Student: How does an antibody grip a surface where acidic side chains and arginines sit side by side? The target is a PPC domain-containing protein from Desulfovibrionaceae.

Target sequence: MIVSEGRLGRVFVLRLGDGDRLPDAIEDFARTRGVEAALVAALGGLENGRLVTGPEDGRTMPPTAMLTAIDAVHEAAAVGTLFPGPDGTPRLHMHAALGRKGETKTGCVRPGLDVWKIFEVVVIEITGTDLARAKDPETGFELLGRKHG

Starting Fv, with heavy (HC) and light (LC) variable domains: VH: DVQLQESGPSLVKPSQTLSLTCSVTGDLDLVQGLSWIRKFPGNRLEYMGYVFDAERLKYNPSLKSRISITRDTSKNQYYLDLNSVTTEDTATYYCANVLLDYWGQGTLVTVSA VL: DIVLTQSPATLSVTPGNSVSLSCRASQSVSNYLHWYQQKSHESPRLLIKYASYRLSGIPSRFRGRGRGTRFRLSINSVETEDFGMYFCQQFGYFPLTFGGGTKLEIK

A model of the two together, with the target as the first chain:
């Protein structure tokens, strides 16, 4: 278990619309406002993109991601975290549940997932932590760890 | 919309400090932090660093001991100081927002004796 | 630092023809790559962000693609206003770095 105690910083409420893409729009916002770390909660409409819906085989390292296409409008609820990547810029790690016709696809948001009409985002800044994401050699994932250890 | 404008001397002597100002007008929400970039003769671009405030700033390691980027929020101005310049610091200097989608016009600074 | 190698250094083209510019990163930058245009005596102009997202107001003849270490900027049916320098720029690692540029010139 890795623990870093921080404090609440600023709170931002964003309304994303047509033409905005995930995770880019949220990462751009964070960079524009100097937000290094945050909790992100969001809901709205999403379409056109891909989710990682798990590894193909949990025994293979590094695992091969299963990509599920999102090719129609879905009702979405999402939660994510922002933390500095290897370069010190904020990287969004977000999981979303996308509902359509009584079924739900749940997975990790990949670049190019489009906002449909409206996507409401709350960004709660975290200050005073010493955490960042670094590539893990075994899994190939960018895992949350201490900046210097 | 937002406008960024560099100002400062066009000629600086070796070993002196190069000091430039970036003035920001228009929609200030588009420029919360600021970057400096320079373009050498021969079209090579170098990112110099950024500032939001005294606690949120980062400099290119190649310039770390020589560079200072600061902000005066009451004047909507940002400053670049580059110490101990040589002729190799001759370049066009740009300020830009952190996303690098709004750029100033650039100012040529020549370092020569 | 991440080295971005652009090729070719110069590309001569007759207006109306199509071109493709290459940018190669020394290690993966995922999709954290931008494309800029810079005309003589002007500041850089952002064309494409996140490798493939064309900014509002940029003509549709510009198209970016790629991820990881290999990126391309395509210009279909080059117009006379397109001549100038093109730079790729990565923001996946600090310091941010730029490619050496491709000069697009009239044949």
């Amino acid at each position: 278990m890795i623990v870093s105690e921080g404090r609440l910083g600023r709170v931002f409420v964003l309304r994303l619309g047509d033409g905005d893409r995930l995770p880019d729009a949220i990462e751009d916002f964070a960079r524009t406002r100097g937000v290094e770390a945050a909790l992100v909660a969001a809901l709205g409409g999403l379409e056109n993109g891909r989710l990682v819906t798990g590894p193909e085989d949990g025994r293979t390292m590094p695992p091969t991601a299963m990509l599920t296409a999102i090719d129609a409008v879905h009702e979405a609820a999402a939660v994510g975290t922002l933390f500095p990547g290897p370069d010190g810029t904020p990287r969004l790690h977000m999981h979303a549940a996308l509902g359509r016709k009584g079924e739900t696809k749940t997975g990790c948001v990949r670049p190019g997932l489009d906002v449909w009409k409206i996507f409401e985002v709350v960004v709660i800044e975290i200050t005073g932590t010493d955490l960042a994401r670094a590539k893990d050699p075994e899994t190939g994932f960018e895992l949350l760890g201490r900046k210097h250890g | 919309d937002v406008q960024l404008q560099e100002s400062g001397p066009s000629l600086v002597k070796p070993s002196q400090t190069l000091s430039l100002t970036c003035s920001v007008t228009g929609d200030l929400d588009l420029v919360q932090g600021l970057s400096w970039i320079r373009k050498f003769p021969g079209n090579r671009l170098e990112y110099m660093g950024y500032v939001f405030d005294a606690e949120r700033l980062k400099y290119n390691p190649s310039l770390k001991s020589r560079i200072s980027i600061t902000r005066d929020t009451s004047k909507n101005q940002y400053y670049l100081d580059l110490n101990s310049v040589t002729t190799e610091d001759t370049a066009t200097y740009y300020c830009a927002n952190v996303l690098l989608d709004y750029w100033g016009q650039g100012t040529l600074v020549t370092v020569s004796a | 630092d991440i080295v971005l190698t652009q090729s070719p250094a110069t590309l001569s083209v007759t207006p109306g023809n199509s071109v493709s510019l290459s940018c190669r990163a020394s290690q993966s930058v995922s999709n954290y790559l931008h494309w800029y245009q810079q005309k003589s005596h002007e500041s850089p102009r952002l064309l494409i962000k996140y490798a493939s997202y064309r900014l509002s107001g940029i003509p549709s003849r510009f198209r970016g693609r790629g991820r990881g270490t290999r990126f391309r900027l395509s210009i279909n049916s080059v117009e006379t206003e397109d001549f100038g320098m093109y730079f790729c720029q990565q923001f996946g690692y600090f310091p941010l770095t730029f490619g050496g540029g491709t000069k697009l010139e009239i044949k």

Tutor: It has to offer polar partners to replace the water those charges lose, while packing against their carbon stems. The site centres on a target helix bearing Asp24, Glu27, Asp28, Arg31, Thr32 and Arg33, with Pro86, Asp87 and Arg91 nearby. Numbering runs sequentially along each chain, without an antibody scheme. All structures here are computed, and the binding verdicts come from assessing their interfaces, not from measurement.

Student: What does the first step, HC p.Leu99Lys with LC p.Asn31Tyr/p.Tyr32Trp/p.Tyr53Asp, do to the starting design?

Tutor: Predicted affinity falls sharply, and no reliable binding mode emerges. At the start, HC Leu99 in CDR-H3 rests against target Asp28 and Arg31, while LC Tyr32 and Tyr53 hydrogen-bond to target Glu27 and the Gly19 backbone. Adding charges while removing both hydroxyls may be costly, but no single mutation can be blamed.

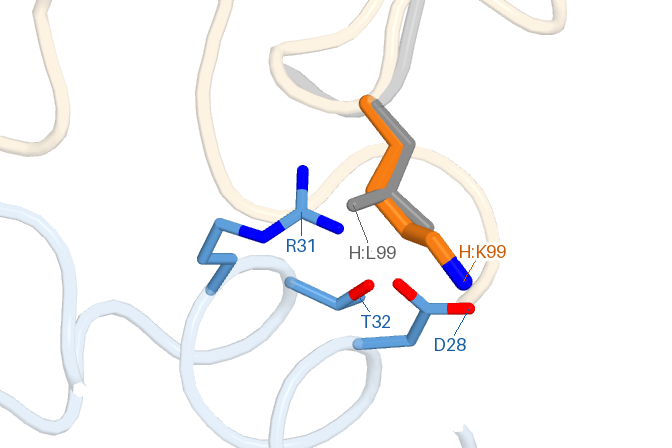
HC p.Leu99Lys is overlaid on the starting pose near target Asp28, Arg31 and Thr32, with the old side chain gray, the new one orange and the target blue. These views use one predicted model apiece and draw its polar contacts as dashes; the text counts only contacts that most of the models share.

Student: And HC p.Asp29Asn/p.Arg56Pro/p.Leu99Tyr with LC p.Tyr50Gln?

Tutor: Predicted affinity falls steeply, leaving the pose uncertain. LC Tyr50 in CDR-L2 normally packs against target Asp24 and Asp28 and hydrogen-bonds to Asp28 and Arg31. Glutamine lacks its flat ring, and proline cannot reproduce the bonds from HC Arg56 to the target's Arg33 and Gly34 backbone. Either could matter.

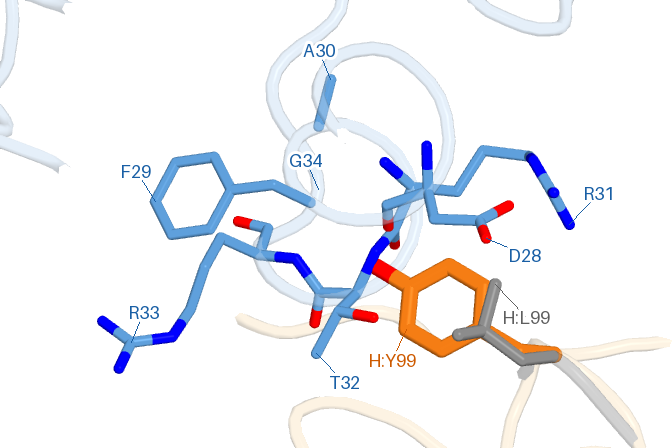
HC p.Leu99Tyr is placed on the starting pose beside target residues Asp28 through Gly34.

Student: What about HC p.Phe52Glu/p.Arg56Lys with LC p.Tyr50Trp/p.Phe94Lys?

Tutor: There is a large fall in predicted affinity, with no dependable complex. HC Phe52 covers target Thr32, Arg33 and Gly34, and LC Phe94 lies against target Asp87. Both rings give way to charges, plausibly sacrificing packing, while LC Tyr50 loses its hydroxyl.

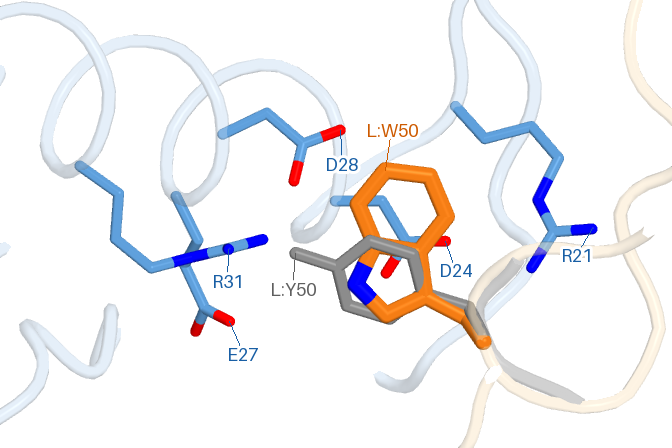
LC p.Tyr50Trp is superimposed on the starting pose among target Arg21, Asp24, Glu27, Asp28 and Arg31.

Student: How does LC p.Gly92Asn in CDR-L3 fare?

Tutor: Predicted affinity rises, making this the current lead. Glycine offers only a backbone hydrogen bond to target Arg91. Asparagine keeps it, adds a side-chain bond to that arginine, and pairs backbone to backbone with target Asp87. These additions apparently outweigh the loss of the LC Tyr53 bond to target Gly19.

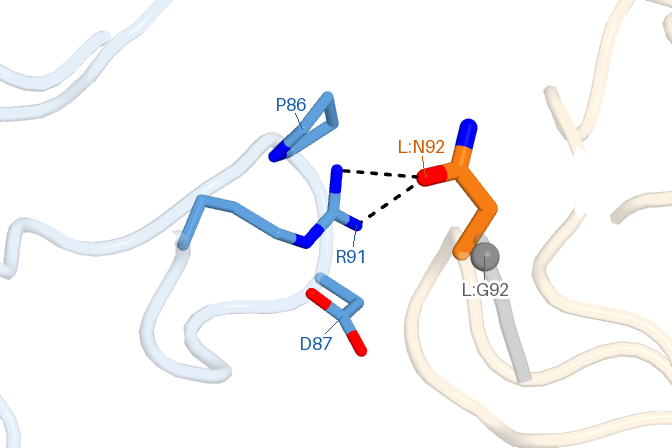
LC p.Gly92Asn is shown with target Pro86, Asp87 and Arg91.

Student: What does HC p.Gly33Ala in CDR-H1 do on that background?

Tutor: It raises predicted affinity and is carried forward. Glycine only grazes target Thr32, and alanine has no persistent target contact. Elsewhere, the LC Tyr53 bond returns and HC Arg56 loses its bond to the target's Arg33 backbone. The contacts don't explain the gain, though alanine might steady the loop.

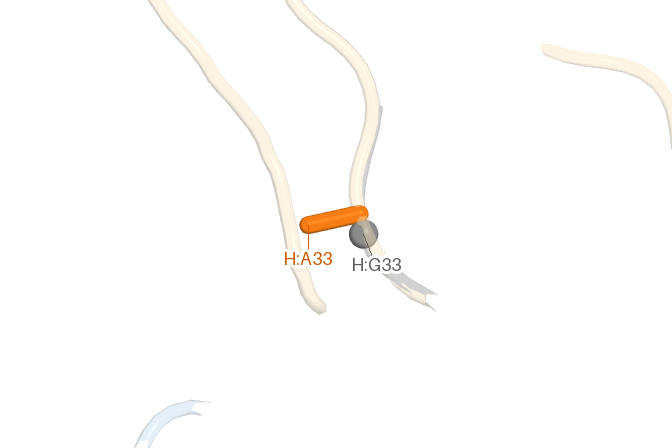
HC p.Gly33Ala is shown with no target residue close enough to draw.

Student: And HC p.Val98Glu in CDR-H3?

Tutor: Predicted affinity falls heavily, and the model finds no convincing pose. Valine sits just within reach of target Arg31 and Thr32. Glutamate might seem a natural partner for arginine, but perhaps it is shielded from water here without the geometry for a salt bridge.

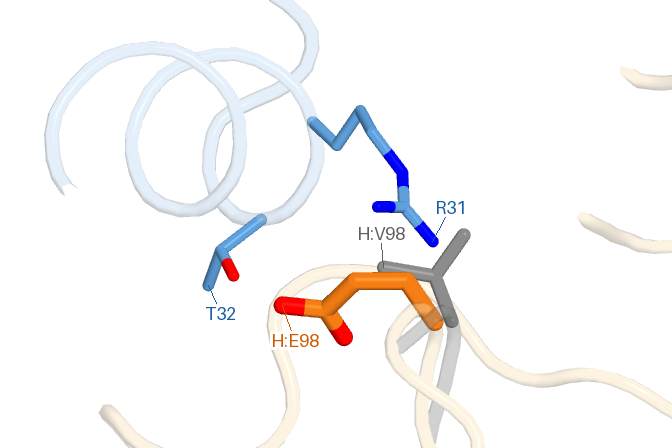
HC p.Val98Glu is overlaid on the current lead's pose near target Arg31 and Thr32.

Student: What comes of HC p.Phe52Tyr/p.Val98Ile with LC p.Leu33Phe/p.Tyr53Thr?

Tutor: Predicted affinity rises, and all four join the current lead. HC Tyr52 hydrogen-bonds to the target's Arg31 backbone and packs on Arg31 and Gly34, leaving Thr32 and Arg33. The larger HC Ile98 now presses against Arg31 too. LC Thr53 keeps the packing on target Arg21 and bonds to it instead of Gly19. LC position 33 has no lasting target contact either way. The credit belongs to the set.

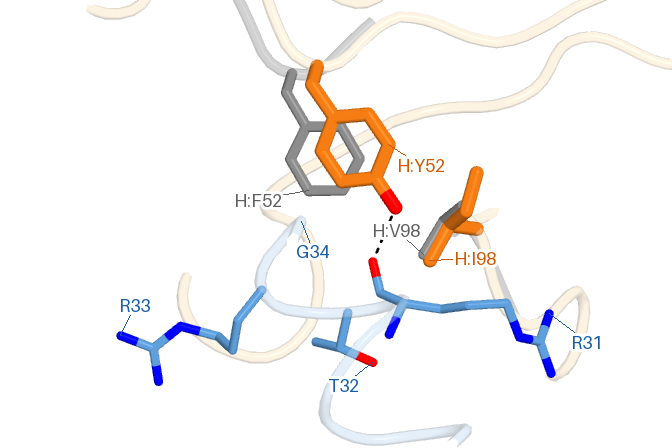
HC p.Phe52Tyr/p.Val98Ile is shown beside target Arg31, Thr32, Arg33 and Gly34.

Student: What happens with HC p.Ala33Leu?

Tutor: Predicted affinity holds about level, so alanine stays. Leucine reaches far enough to brush target Arg31 through Gly34, but HC Tyr52 loses its bond and packing there. The extra bulk seems merely to exchange one set of contacts for another.

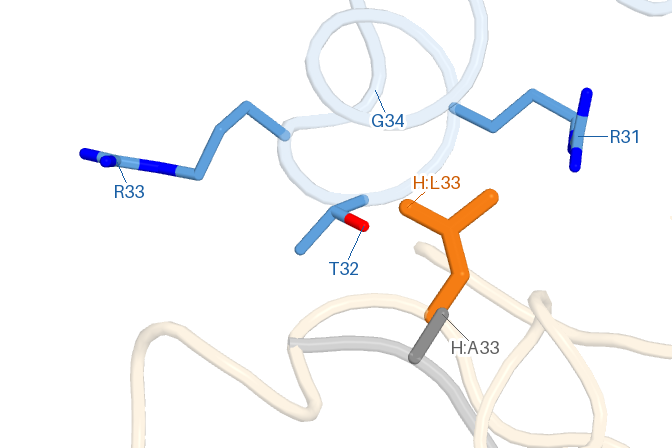
HC p.Ala33Leu is shown with target residues Arg31 through Gly34.

Student: And HC p.Leu30Phe/p.Tyr52Ile with LC p.Tyr50Val/p.Phe94Tyr?

Tutor: The result is a steep fall in predicted affinity and an unresolved pose. HC Tyr52 and LC Tyr50 both bond to target Arg31, and short, branched hydrocarbons supply neither their reach nor their hydroxyls. That is a plausible cause, although the other two mutations may contribute.

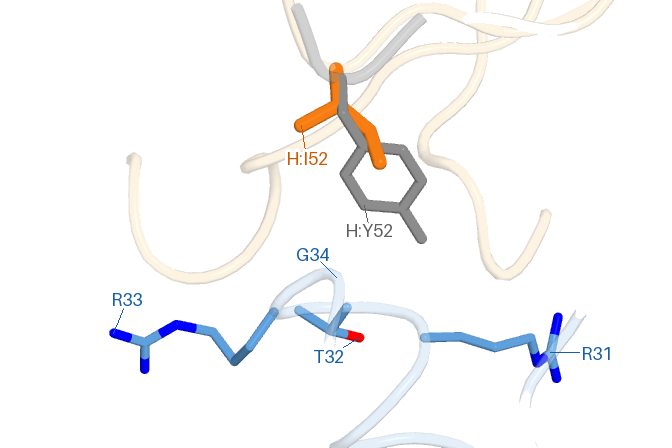
HC p.Tyr52Ile is laid onto the current lead's pose beside target residues Arg31 through Gly34.

Student: How about HC p.Leu99Lys with LC p.Tyr50Lys/p.Thr53Lys/p.Asn92Tyr?

Tutor: Predicted affinity falls far below the current lead's, with no trustworthy arrangement of the complex. The lysines replace residues that touch target Arg21 or Arg31, so repulsion may outweigh attraction to the nearby aspartates. The LC Asn92 amide that bonds to target Arg91 is gone too.

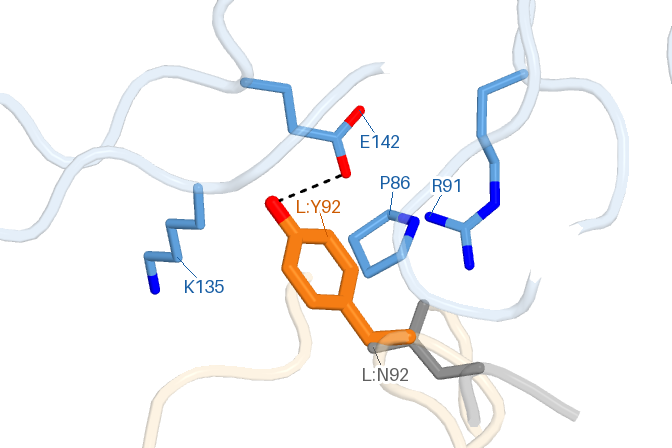
LC p.Asn92Tyr is shown with target Pro86, Arg91, Lys135 and Glu142.

Student: What does HC p.Lys58Arg in CDR-H2 change?

Tutor: Predicted affinity barely moves, and lysine is retained. Both side chains hydrogen-bond to the backbone of target Asp87, so either long donor appears adequate.

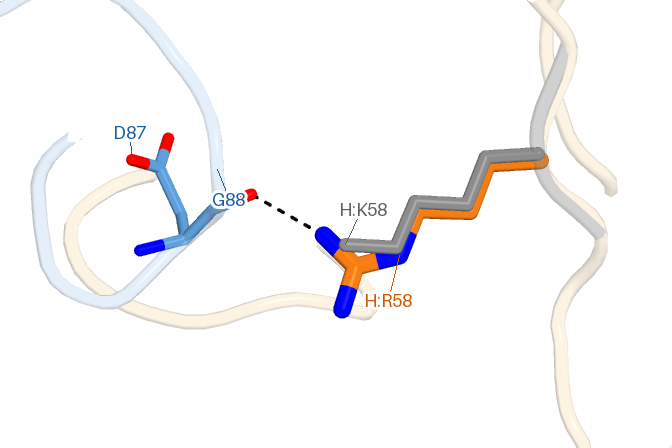
HC p.Lys58Arg is shown near target Asp87 and Gly88.

Student: And HC p.Ala54Glu, in the same loop?

Tutor: It leaves predicted affinity essentially unchanged and is not kept. Neither residue makes steady contact with the target, so the new charge probably stays in water.

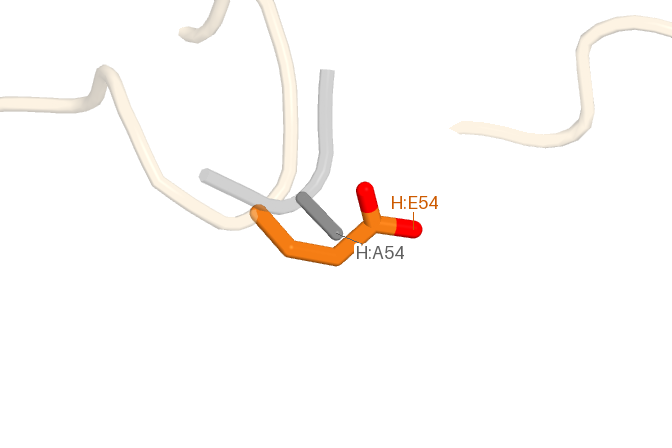
HC p.Ala54Glu is shown without any target residue in drawing range.

Student: What about LC p.Thr53Leu in CDR-L2?

Tutor: Predicted affinity is about the same, so threonine remains. Leucine gives up the hydrogen bond to target Arg21 but still packs against it, suggesting that this bond is dispensable.

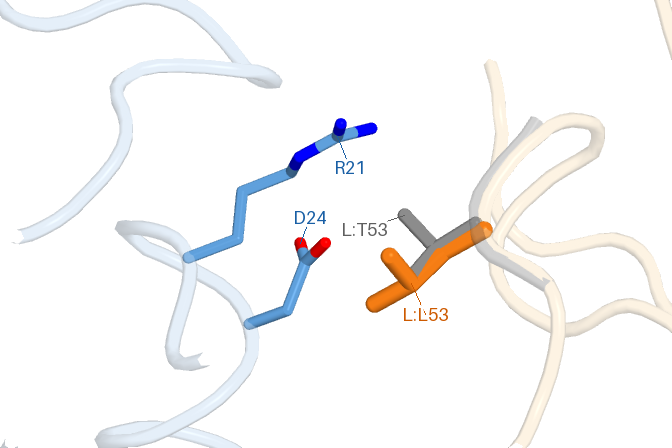
LC p.Thr53Leu is shown beside target Arg21 and Asp24.

Student: What does LC p.Tyr50Lys do alone?

Tutor: Predicted affinity falls drastically, and the complex has no well-defined pose. Tyrosine lays its ring against target Asp24 and Asp28 while bonding to both Asp28 and Arg31. Lysine could attract the acids, but lacks the ring and would bring positive charge near Arg31. Shape and a neutral hydroxyl likely count for more, which also fits the combinations containing glutamine, tryptophan or valine here.

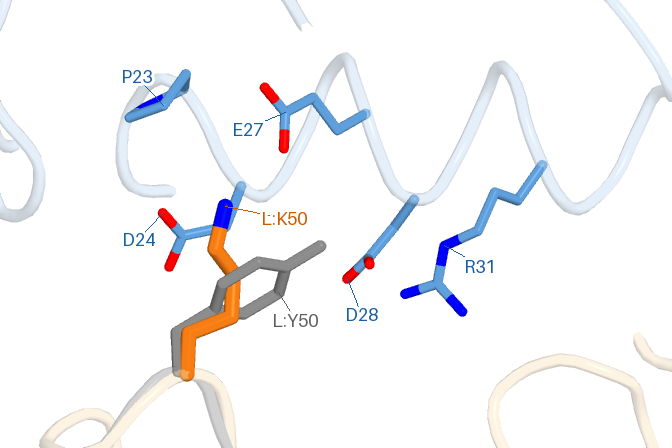
LC p.Tyr50Lys is overlaid on the current lead's pose among target Asp24, Glu27, Asp28 and Arg31.

Student: And LC p.Tyr32Trp alone, in CDR-L1?

Tutor: A large fall in predicted affinity follows. Tryptophan still packs on target Arg91, but loses tyrosine's hydrogen bond and packing with target Glu27. An aromatic ring is apparently insufficient without the fit to that carboxylate. This mutation may also have hurt in the first step.

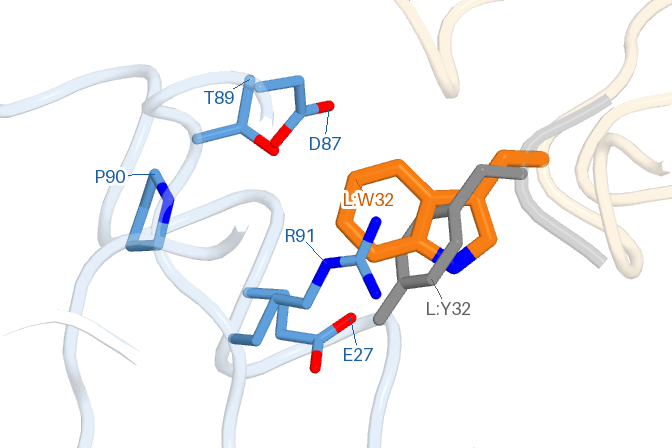
LC p.Tyr32Trp is shown with target Glu27, Asp87, Thr89, Pro90 and Arg91.

Student: What happens with HC p.Leu30Ile/p.Tyr52Phe and LC p.Phe91Asn/p.Phe94Leu?

Tutor: Predicted affinity shows little change, and the current lead stands. HC Phe52 returns to packing on target Thr32, Arg33 and Gly34, without the Arg31 bond. LC Asn91 trades packing on target Arg31 for a backbone bond to target Arg91. LC Leu94 still meets target Asp87, though HC Lys58 loses its bond there, and HC Ile30 skims target Thr32 as leucine does. Gains and losses may cancel.

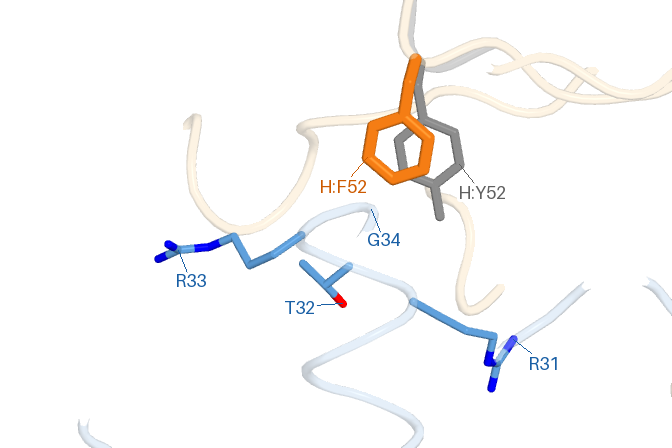
HC p.Tyr52Phe is shown against target residues Arg31 through Gly34.

Student: Which design is best overall?

Tutor: The one from step seven, carrying HC p.Gly33Ala/p.Phe52Tyr/p.Val98Ile and LC p.Leu33Phe/p.Tyr53Thr/p.Gly92Asn. Its predicted affinity is far above the start's, and its interface is modelled with confidence.

Final sequences: VH: DVQLQESGPSLVKPSQTLSLTCSVTGDLDLVQALSWIRKFPGNRLEYMGYVYDAERLKYNPSLKSRISITRDTSKNQYYLDLNSVTTEDTATYYCANILLDYWGQGTLVTVSA VL: DIVLTQSPATLSVTPGNSVSLSCRASQSVSNYFHWYQQKSHESPRLLIKYASTRLSGIPSRFRGRGRGTRFRLSINSVETEDFGMYFCQQFNYFPLTFGGGTKLEIK

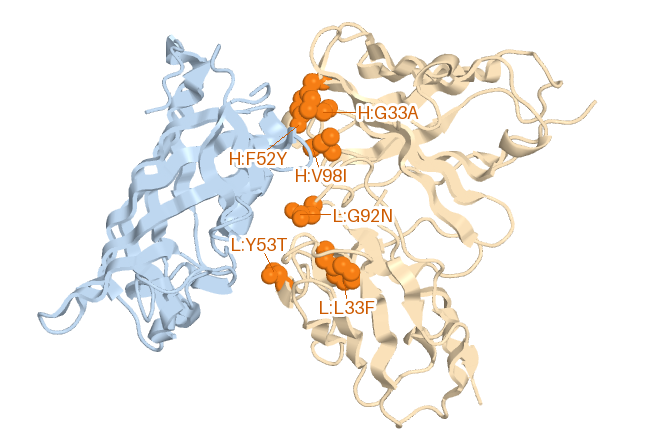
The whole final complex shows the target in pale blue and the binder in pale orange, with side chains that differ from the start as orange spheres.

Student: So what does this target want from a binder?

Tutor: The predictions favor tyrosines at LC 32 and LC 50, combining packing with hydrogen bonds to target Glu27, Asp28 and Arg31. They favor asparagine at LC 92 for target Asp87 and Arg91, and alanine over glycine at HC 33. Around target Arg31, the best model has hydrophobic side chains at HC 98 and 99 and an aromatic ring at HC 52, although the preferences at 99 and 52 rest on combined mutations. LC Lys49 supplies a salt bridge to target Asp28, whose importance is untested. HC 54, HC 58 and LC 53 allow some variation.

The predictions argue against tryptophan at LC 32, lysine at LC 50 and glutamate at HC 98. Despite its many charges, this site mostly favors neutral, close-fitting side chains at its centre, so a nearby opposite charge is not reason enough to add one.